Mutating a nanobody against a Paenibacillus LuxR-type helix-turn-helix protein

Target sequence: MNATAIFSPVTLYVSNRFDFTQREAKIYNIVIMNGYSNKEFATALDISERTVRNHFQRMMEKSGVDSTKKMMAIGM

Starting nanobody (VHH): QVQLQESGGGLVQPGGSLRLSCAASGSSSRPIYSGWYRQPPGKQREWVATILVFGETNYADSVKGRFAISRDNAKNTVYLQMNDLKPEDTAVYYCNAEYLTEDSWGQGTQVTVSS

Modelled complex:
């Protein structure tokens, strides 16, 4: 069995539609699909919330939304 | 650059146990994903177990119920507890970790299960 993350159908759809990289798709699947906030993700990674926001900036630009909550909504 | 170092491999009898460790150095963050792979003699590398940043764990069918992945964030170390070892578990075991900006692999540790 391949350890590549098992992507939900929503993650596969959103990633293909908005041209997410493999890493962006993994982050969407792990964080966004489960509704974790930027603060929760930052705490889990032991980094600043600003660093998390910077990392998400490209995904938000690709998908045309201005928050990770809206990014989850586009997959529903 | 994140460096991963496995330890804990060795020779063990069938039915025995080993605990592998994967210590990370050079990282400014915790990983999104940590996992264990193995390469049996003459075969392709195969996935064994994964632990995700929020704690979800997943296992290959061949090791479910016998292996347990865990981590200690304070030590930047991921563990693989291997119980009820079988000859087919013989392999080089590699740890892998994925971070926001890079991926890293250890050099591997040999596990040999033999009478």
């Amino acid at each position: 069995m391949n350890a590549t993350a098992i992507f939900s159908p929503v993650t596969l759809y959103v990633s293909n539609r908005f041209d997410f990289t493999q890493r962006e798709a993994k982050i969407y699947n792990i964080v966004i699909m489960n509704g974790y906030s930027n603060k929760e993700f930052a705490t889990a990674l032991d980094i600043s919330e600003r660093t998390v926001r910077n990392h998400f900036q490209r995904m938000m630009e690709k998908s045309g939304v201005d928050s990770t909550k809206k990014m989850m909504a586009i997959g529903m | 650059q994140v460096q991963l170092q496995e330890s804990g491999g060795g020779l063990v009898q069938p039915g025995g146990s080993l605990r592998l460790s994967c210590a990370a150095s050079g990282s400014s963050s915790r990983p999104i994903y940590s996992g264990w792979y193995r390469q049996p003699p003459g075969k392709q590398r195969e996935w064994v177990a994964t632990i995700l940043v929020f704690g979800e764990t997943n296992y290959a069918d061949s090791v479910k119920g016998r292996f347990a992945i865990s981590r200690d964030n304070a030590k930047n170390t991921v563990y693989l507890q291997m119980n009820d070892l079988k000859p087919e578990d013989t392999a080089v075991y590699y740890c892998n970790a994925e971070y926001l900006t890079e991926d890293s692999w250890g050099q591997g540790t040999q596990v040999t299960v033999s009478s």

The target was an HTH LuxR-type domain-containing protein from Paenibacillus, possibly just one domain of it. The site was mostly helical, with the target's Arg23 and Lys26 lying beside a hydrophobic surface formed by Ile27, Ile30, Phe41, Ala44 and Leu45. At the start, the nanobody's CDR1 touched target Ile27, Leu45 and Asp46, its CDR2 covered the stretch from Ile30 to Leu45, and its CDR3 reached Arg23, Lys26 and His55. Numbering is sequential along each chain, not by an antibody scheme.

All structures and effects here came from a model's assessment of the predicted interface, and none was measured.

The first trial combined Y33D in CDR1 with L52Q in CDR2, and predicted binding was enhanced. The binder's Tyr33 had only grazed target Ala3, whereas Asp33 lay against target Lys26 and formed a salt bridge with it. Gln52 rested on target Ile30, as the leucine had. Elsewhere, the binder's Asn58 picked up target Ile6, and its Leu100 lost a backbone hydrogen bond to Arg23. The new charge pair seemed the likeliest source of the gain, though the mutations came together. Both were carried forward.

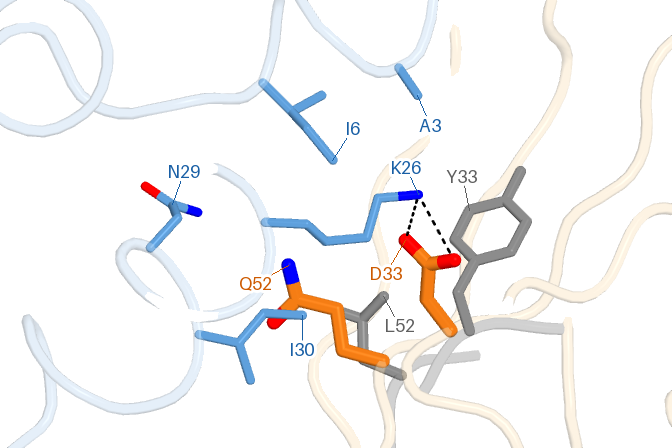
Y33D and L52Q near target Ala3, Lys26 and Ile30, with old side chains gray, new ones orange and target residues blue. Here and below, any dashes link polar atoms that lie close in one sampled model; the text counts only contacts that most of the models share.

The Q52L and D103Y variant was predicted to bind about as strongly as the best design so far, which stayed unchanged. Leucine at 52 kept the contact with target Ile30. In CDR3, Tyr103 gave up the aspartate's salt bridge to target Arg23 and hardly reached that residue. Unless the effects cancelled, neither the choice at 52 nor this salt bridge mattered much.

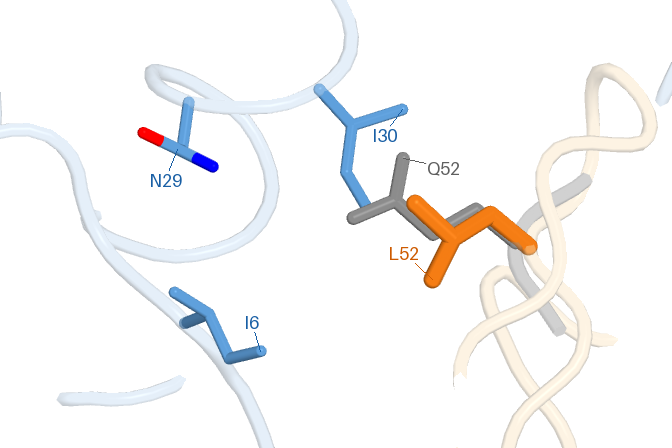
Q52L beside target Ile6, Asn29 and Ile30.

After F54L in CDR2 and D103E, the binder was predicted to hold the target more loosely than the best design so far. Its Phe54 had nestled among target Ile30, Tyr36, Glu40, Phe41 and Ala44, and leucine kept only Tyr36 and Ala44. Glu103, despite retaining the negative charge, lost the salt bridge to target Arg23. Either loss could have contributed, and the pair was dropped.

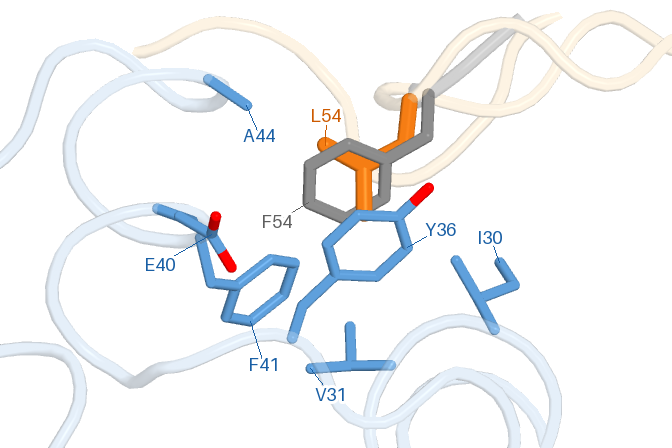
F54L among target Ile30, Tyr36, Glu40, Phe41 and Ala44.

Following F54L alone, predicted binding was sharply reduced. Leu54 now touched only target Tyr36, and a new contact between the binder's Leu100 and target Ile27 did not compensate. Leucine is hydrophobic too, so what was missing was presumably the broad, flat ring that could span this patch. The contacts did not clearly explain why the loss had been milder alongside D103E.

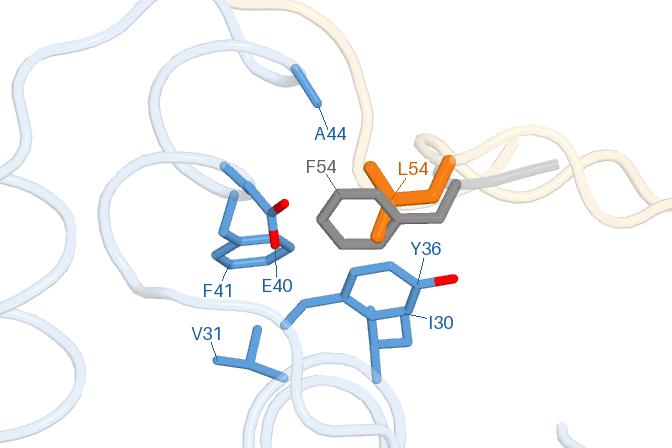
F54L with target Ile30, Val31, Tyr36, Phe41 and Ala44.

The Y99L and L100I variant, altered in CDR3, was expected to bind about as strongly as the best design so far and was not adopted. Position 99 kept its hydrogen bond to target Arg23, as one would expect of a bond made by the backbone. Leu100 had been packing only on target His55, while isoleucine also reached Leu45 and Ile47. The binder's Ile32 left target Lys26. The wider packing at 100 brought no net benefit in this combination.

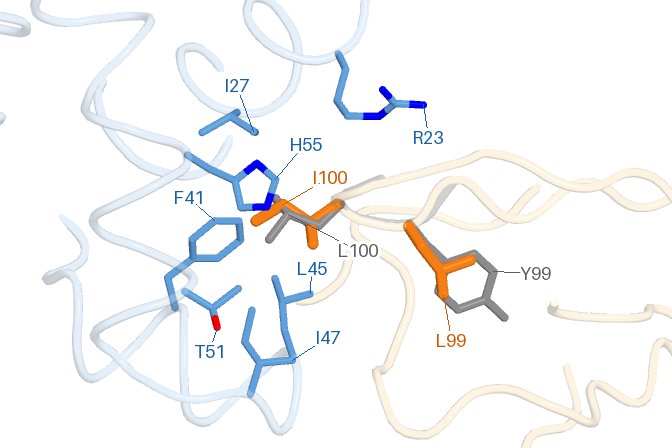
Y99L and L100I near target Arg23, Leu45, Ile47 and His55.

After F54L with T101K in CDR3, the binder was expected to hold on far more loosely than the best design so far. Leu54 again missed target Ile30, Glu40 and Phe41. Lys101 only brushed target Arg23, much as the threonine had, and gained no partner for its charge. F54L alone had been enough for a loss of this size, so the lysine need not have been responsible.

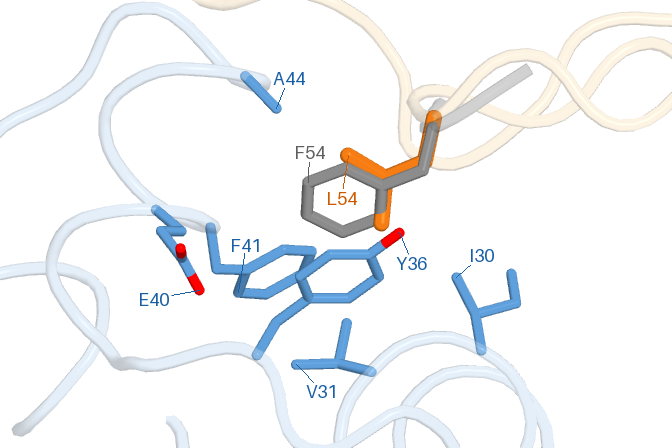
F54L beside target Ile30, Tyr36, Glu40, Phe41 and Ala44.

Following V53W and F54L, neighbours in CDR2, predicted binding was reduced. Val53 had sat on target Ala44 and Leu45. Trp53 kept those contacts, added Ile30 and hydrogen-bonded to Tyr36, while Leu54 moved off to target Met33. CDR1 shifted as well: the binder's Arg30 lost its backbone hydrogen bond to target Leu45, and its Ser28 and Ser29 made new bonds to Asp46 and Leu45. The loss was smaller than with F54L alone, perhaps because the indole covered some of the surface the phenylalanine had vacated. Neither mutation was kept.

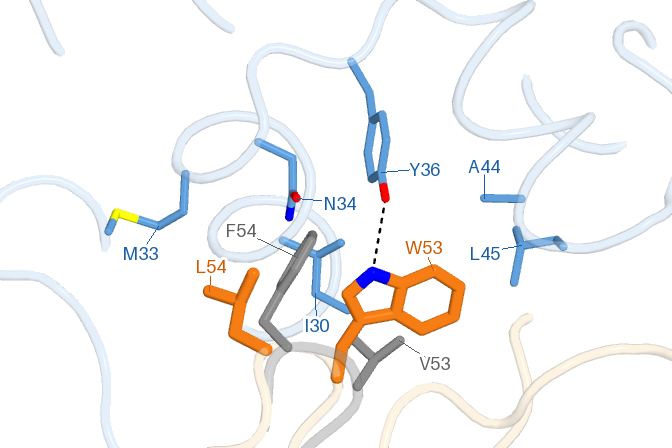
V53W and F54L near target Ile30, Met33, Tyr36, Ala44 and Leu45, with the old binder laid onto the new pose.

The I32Y and V53R variant was predicted to bind much less strongly than the best design so far. No reliable complex emerged, so there were no new contacts to read. In CDR1, Ile32 had fitted against target Arg23, Lys26 and Ile27, and Val53 had faced the nonpolar Ala44 and Leu45. A ring might have crowded the first spot, and a long charged side chain might have suited the second poorly, but the effects could not be separated.

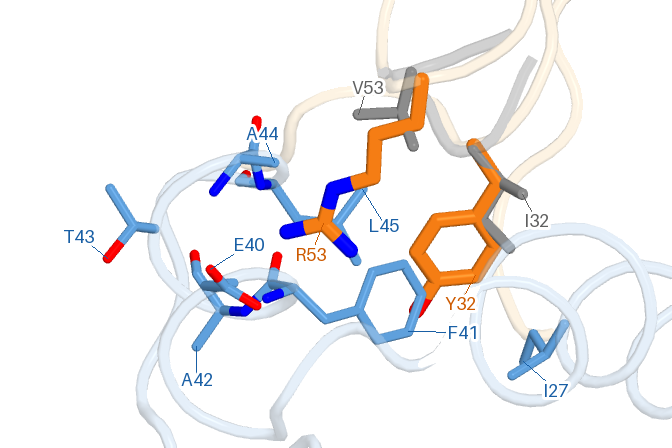
I32Y and V53R near target Ile27, Phe41, Ala44 and Leu45, with the variant laid onto the earlier design's pose.

After L100I alone, the binder was predicted to hold the target more tightly than the best design so far. Where leucine had met only target His55, isoleucine packed into a pocket of Phe41, Leu45, Ile47, Thr51 and His55. The binder's Ile32 exchanged target Lys26 for Leu45, and its Asp103 lost the salt bridge to Arg23. Branching at the beta carbon apparently suited the pocket, which suggested that Y99L had offset the benefit earlier. L100I was carried forward.

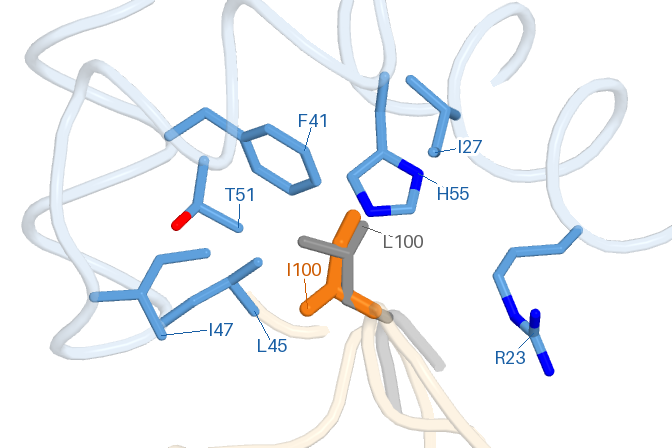
L100I among target Phe41, Leu45, Ile47, Thr51 and His55.

Following D33T, predicted binding was reduced, and the aspartate stayed. Neutral Thr33 could not form the salt bridge with target Lys26 and only skimmed that residue and Ile30. The binder's Ile100 also slipped off target Phe41, although Asp103 regained its bridge to Arg23. This supported the idea that the charge pair at 33 was contributing.

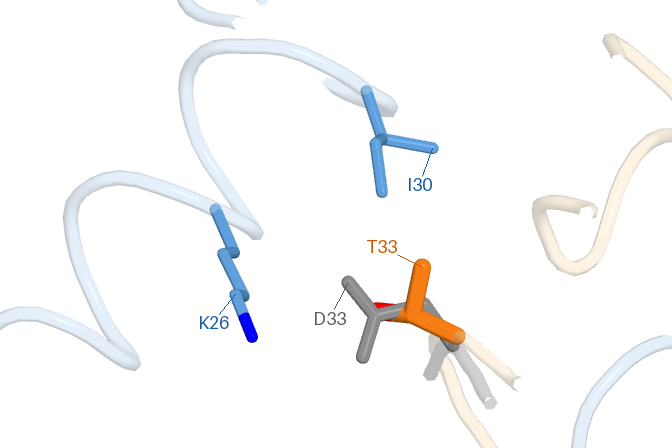
D33T beside target Lys26 and Ile30.

The variant with R30F in CDR1 and E98W in CDR3 was predicted to bind more strongly than the best design so far. Phe30 preserved the backbone hydrogen bond to target Leu45 and extended its packing from Leu45 to Asp46. Glu98 had formed salt bridges with target Arg23 and Lys26; Trp98 gave these up but lay against both residues and Gln22. An indole can pack well on the long aliphatic stems of arginine and lysine, which may have repaid the lost charge. The binder's Ile100 also gained backbone hydrogen bonds to target Arg23 and His55, and Asp103 bridged to Arg23 again. Neither mutation was tested alone, and both were carried forward.

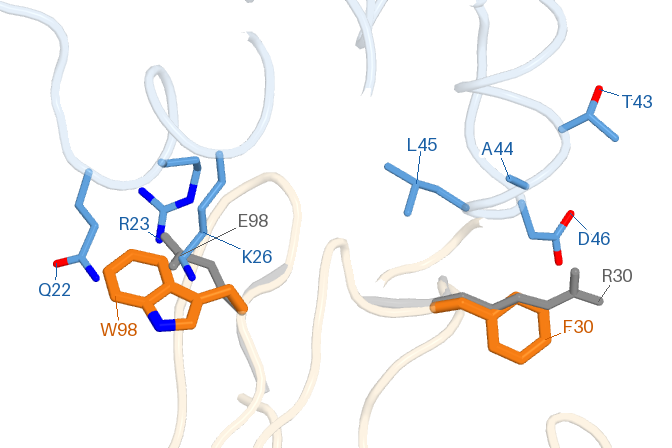
E98W and R30F with target Gln22, Arg23, Lys26, Leu45 and Asp46.

After D33E, the binder was expected to hold on more loosely than the best design so far. Glu33 still made the salt bridge to target Lys26 but no longer packed against it, and the binder's Ile32 and Ile100 lost contacts with target Arg23. Charge alone therefore seemed insufficient, and the extra methylene may have spoiled a close fit. Asp33 was retained.

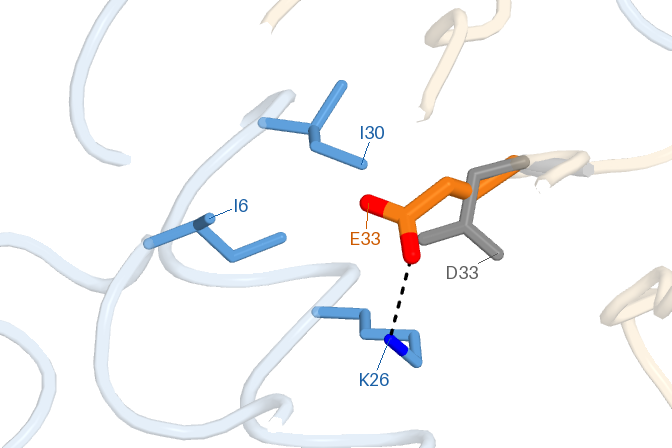
D33E near target Ile6, Lys26 and Ile30.

Following D33F and V53K, predicted binding was greatly reduced, and the model could not place the binder with confidence. The pair removed the carboxylate that had met target Lys26 and put a positive charge at the position that had faced Ala44 and Leu45. Either could plausibly have been damaging, and neither was kept.

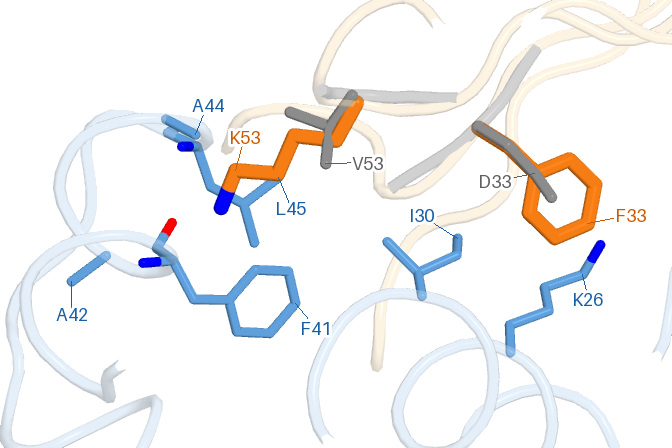
D33F and V53K near target Lys26, Ile30, Ala44 and Leu45, with the variant laid onto the earlier design's pose.

The V53F variant was expected to bind far less strongly than the best design so far, and it too gave no dependable complex. Hydrophobicity alone evidently did not replace the valine's fit on target Ala44 and Leu45. Tryptophan had found a place here, but in an earlier design with leucine at 54 and a shifted pose. One possibility was that a ring at 53 had too little room while Phe54 was present.

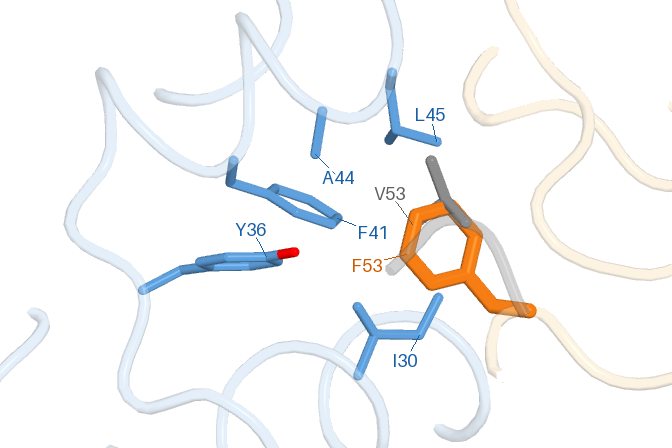
V53F with target Ile30, Tyr36, Phe41, Ala44 and Leu45.

After I100L, the binder was predicted to hold the target more loosely than the best design so far. The restored leucine touched target Phe41 and His55 but lost Leu45, Ile47 and Thr51, along with the backbone hydrogen bonds to Arg23 and His55. Isoleucine had thus outperformed its isomer in two backgrounds, pointing to shape as the reason, and it stayed.

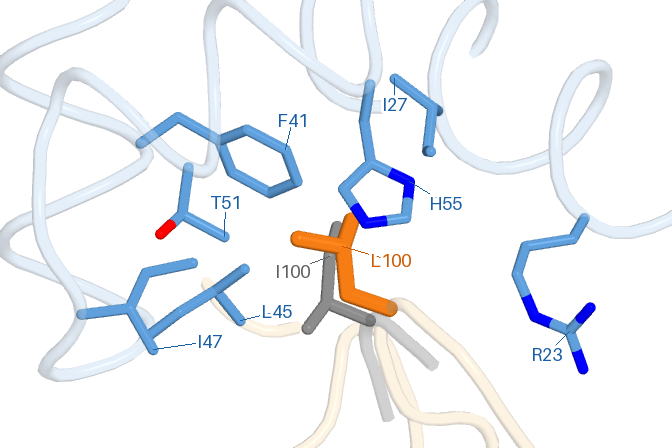
I100L among target Arg23, Phe41, Leu45, Ile47, Thr51 and His55.

Following I32W and T101Y, predicted binding was sharply reduced, with no trustworthy pose to inspect. The binder's Ile32 had been tucked against target Arg23 and Leu45, whereas Thr101 had scarcely met Arg23. Crowding at 32 seemed the likelier cause and would fit the earlier tyrosine result, though neither ring was tried there alone. The pair was dropped.

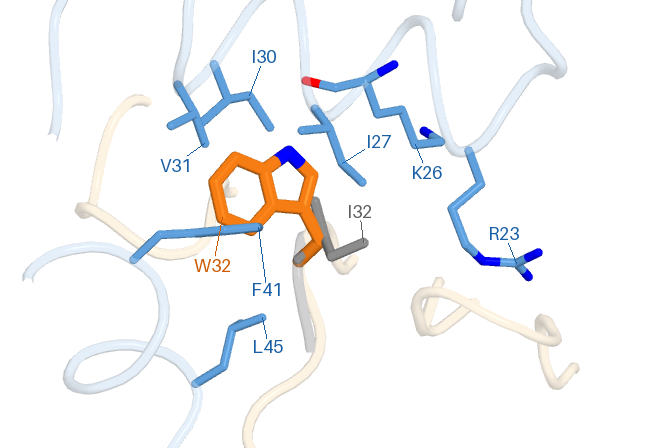
I32W near target Arg23, Lys26, Ile27 and Leu45, with the variant laid onto the earlier design's pose.

The best design overall came from the eleventh trial and carried R30F, Y33D, L52Q, E98W and L100I. It had a confidently modelled interface and was predicted to bind far more strongly than the starting nanobody.

Final sequence: QVQLQESGGGLVQPGGSLRLSCAASGSSSFPIDSGWYRQPPGKQREWVATIQVFGETNYADSVKGRFAISRDNAKNTVYLQMNDLKPEDTAVYYCNAWYITEDSWGQGTQVTVSS

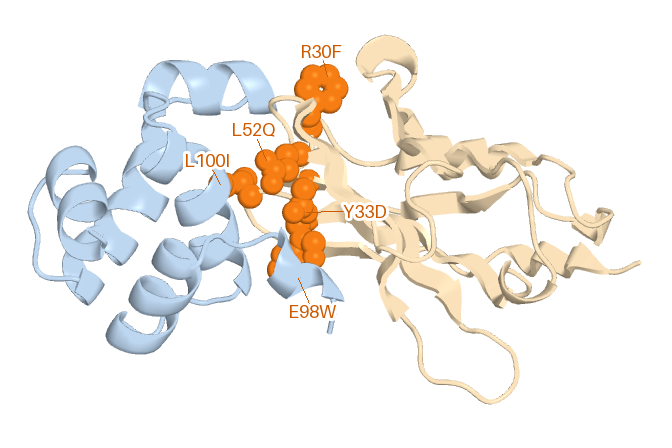
The whole final complex, with the target pale blue, the binder pale orange and side chains that differ from the start as orange spheres.

Against this target, the predictions favored closely fitted hydrophobic packing together with a well-placed acid. The clearest preferences in the binder were phenylalanine at 54 for the target patch around Ile30, Tyr36 and Phe41, isoleucine at 100 for the pocket running from Phe41 to His55, and aspartate at 33 for Lys26. Compact branched side chains seemed to suit 53 and, less certainly, 32, both of which met target Leu45. Phe30 and Trp98 were favored as a pair, lying against target Leu45 and Asp46 and against Gln22, Arg23 and Lys26, respectively. Position 52 and the salt bridge from 103 appeared more forgiving.

The predictions argued against leucine at 54 or 100, a neutral or longer residue at 33, and phenylalanine at 53. Rings at 32 and positive charges at 53 also looked best avoided, although they were only tested alongside other mutations. Even swaps as conservative as Asp to Glu or Ile to Leu weakened predicted binding, so matching the target's shape appeared to matter as well as matching its chemistry.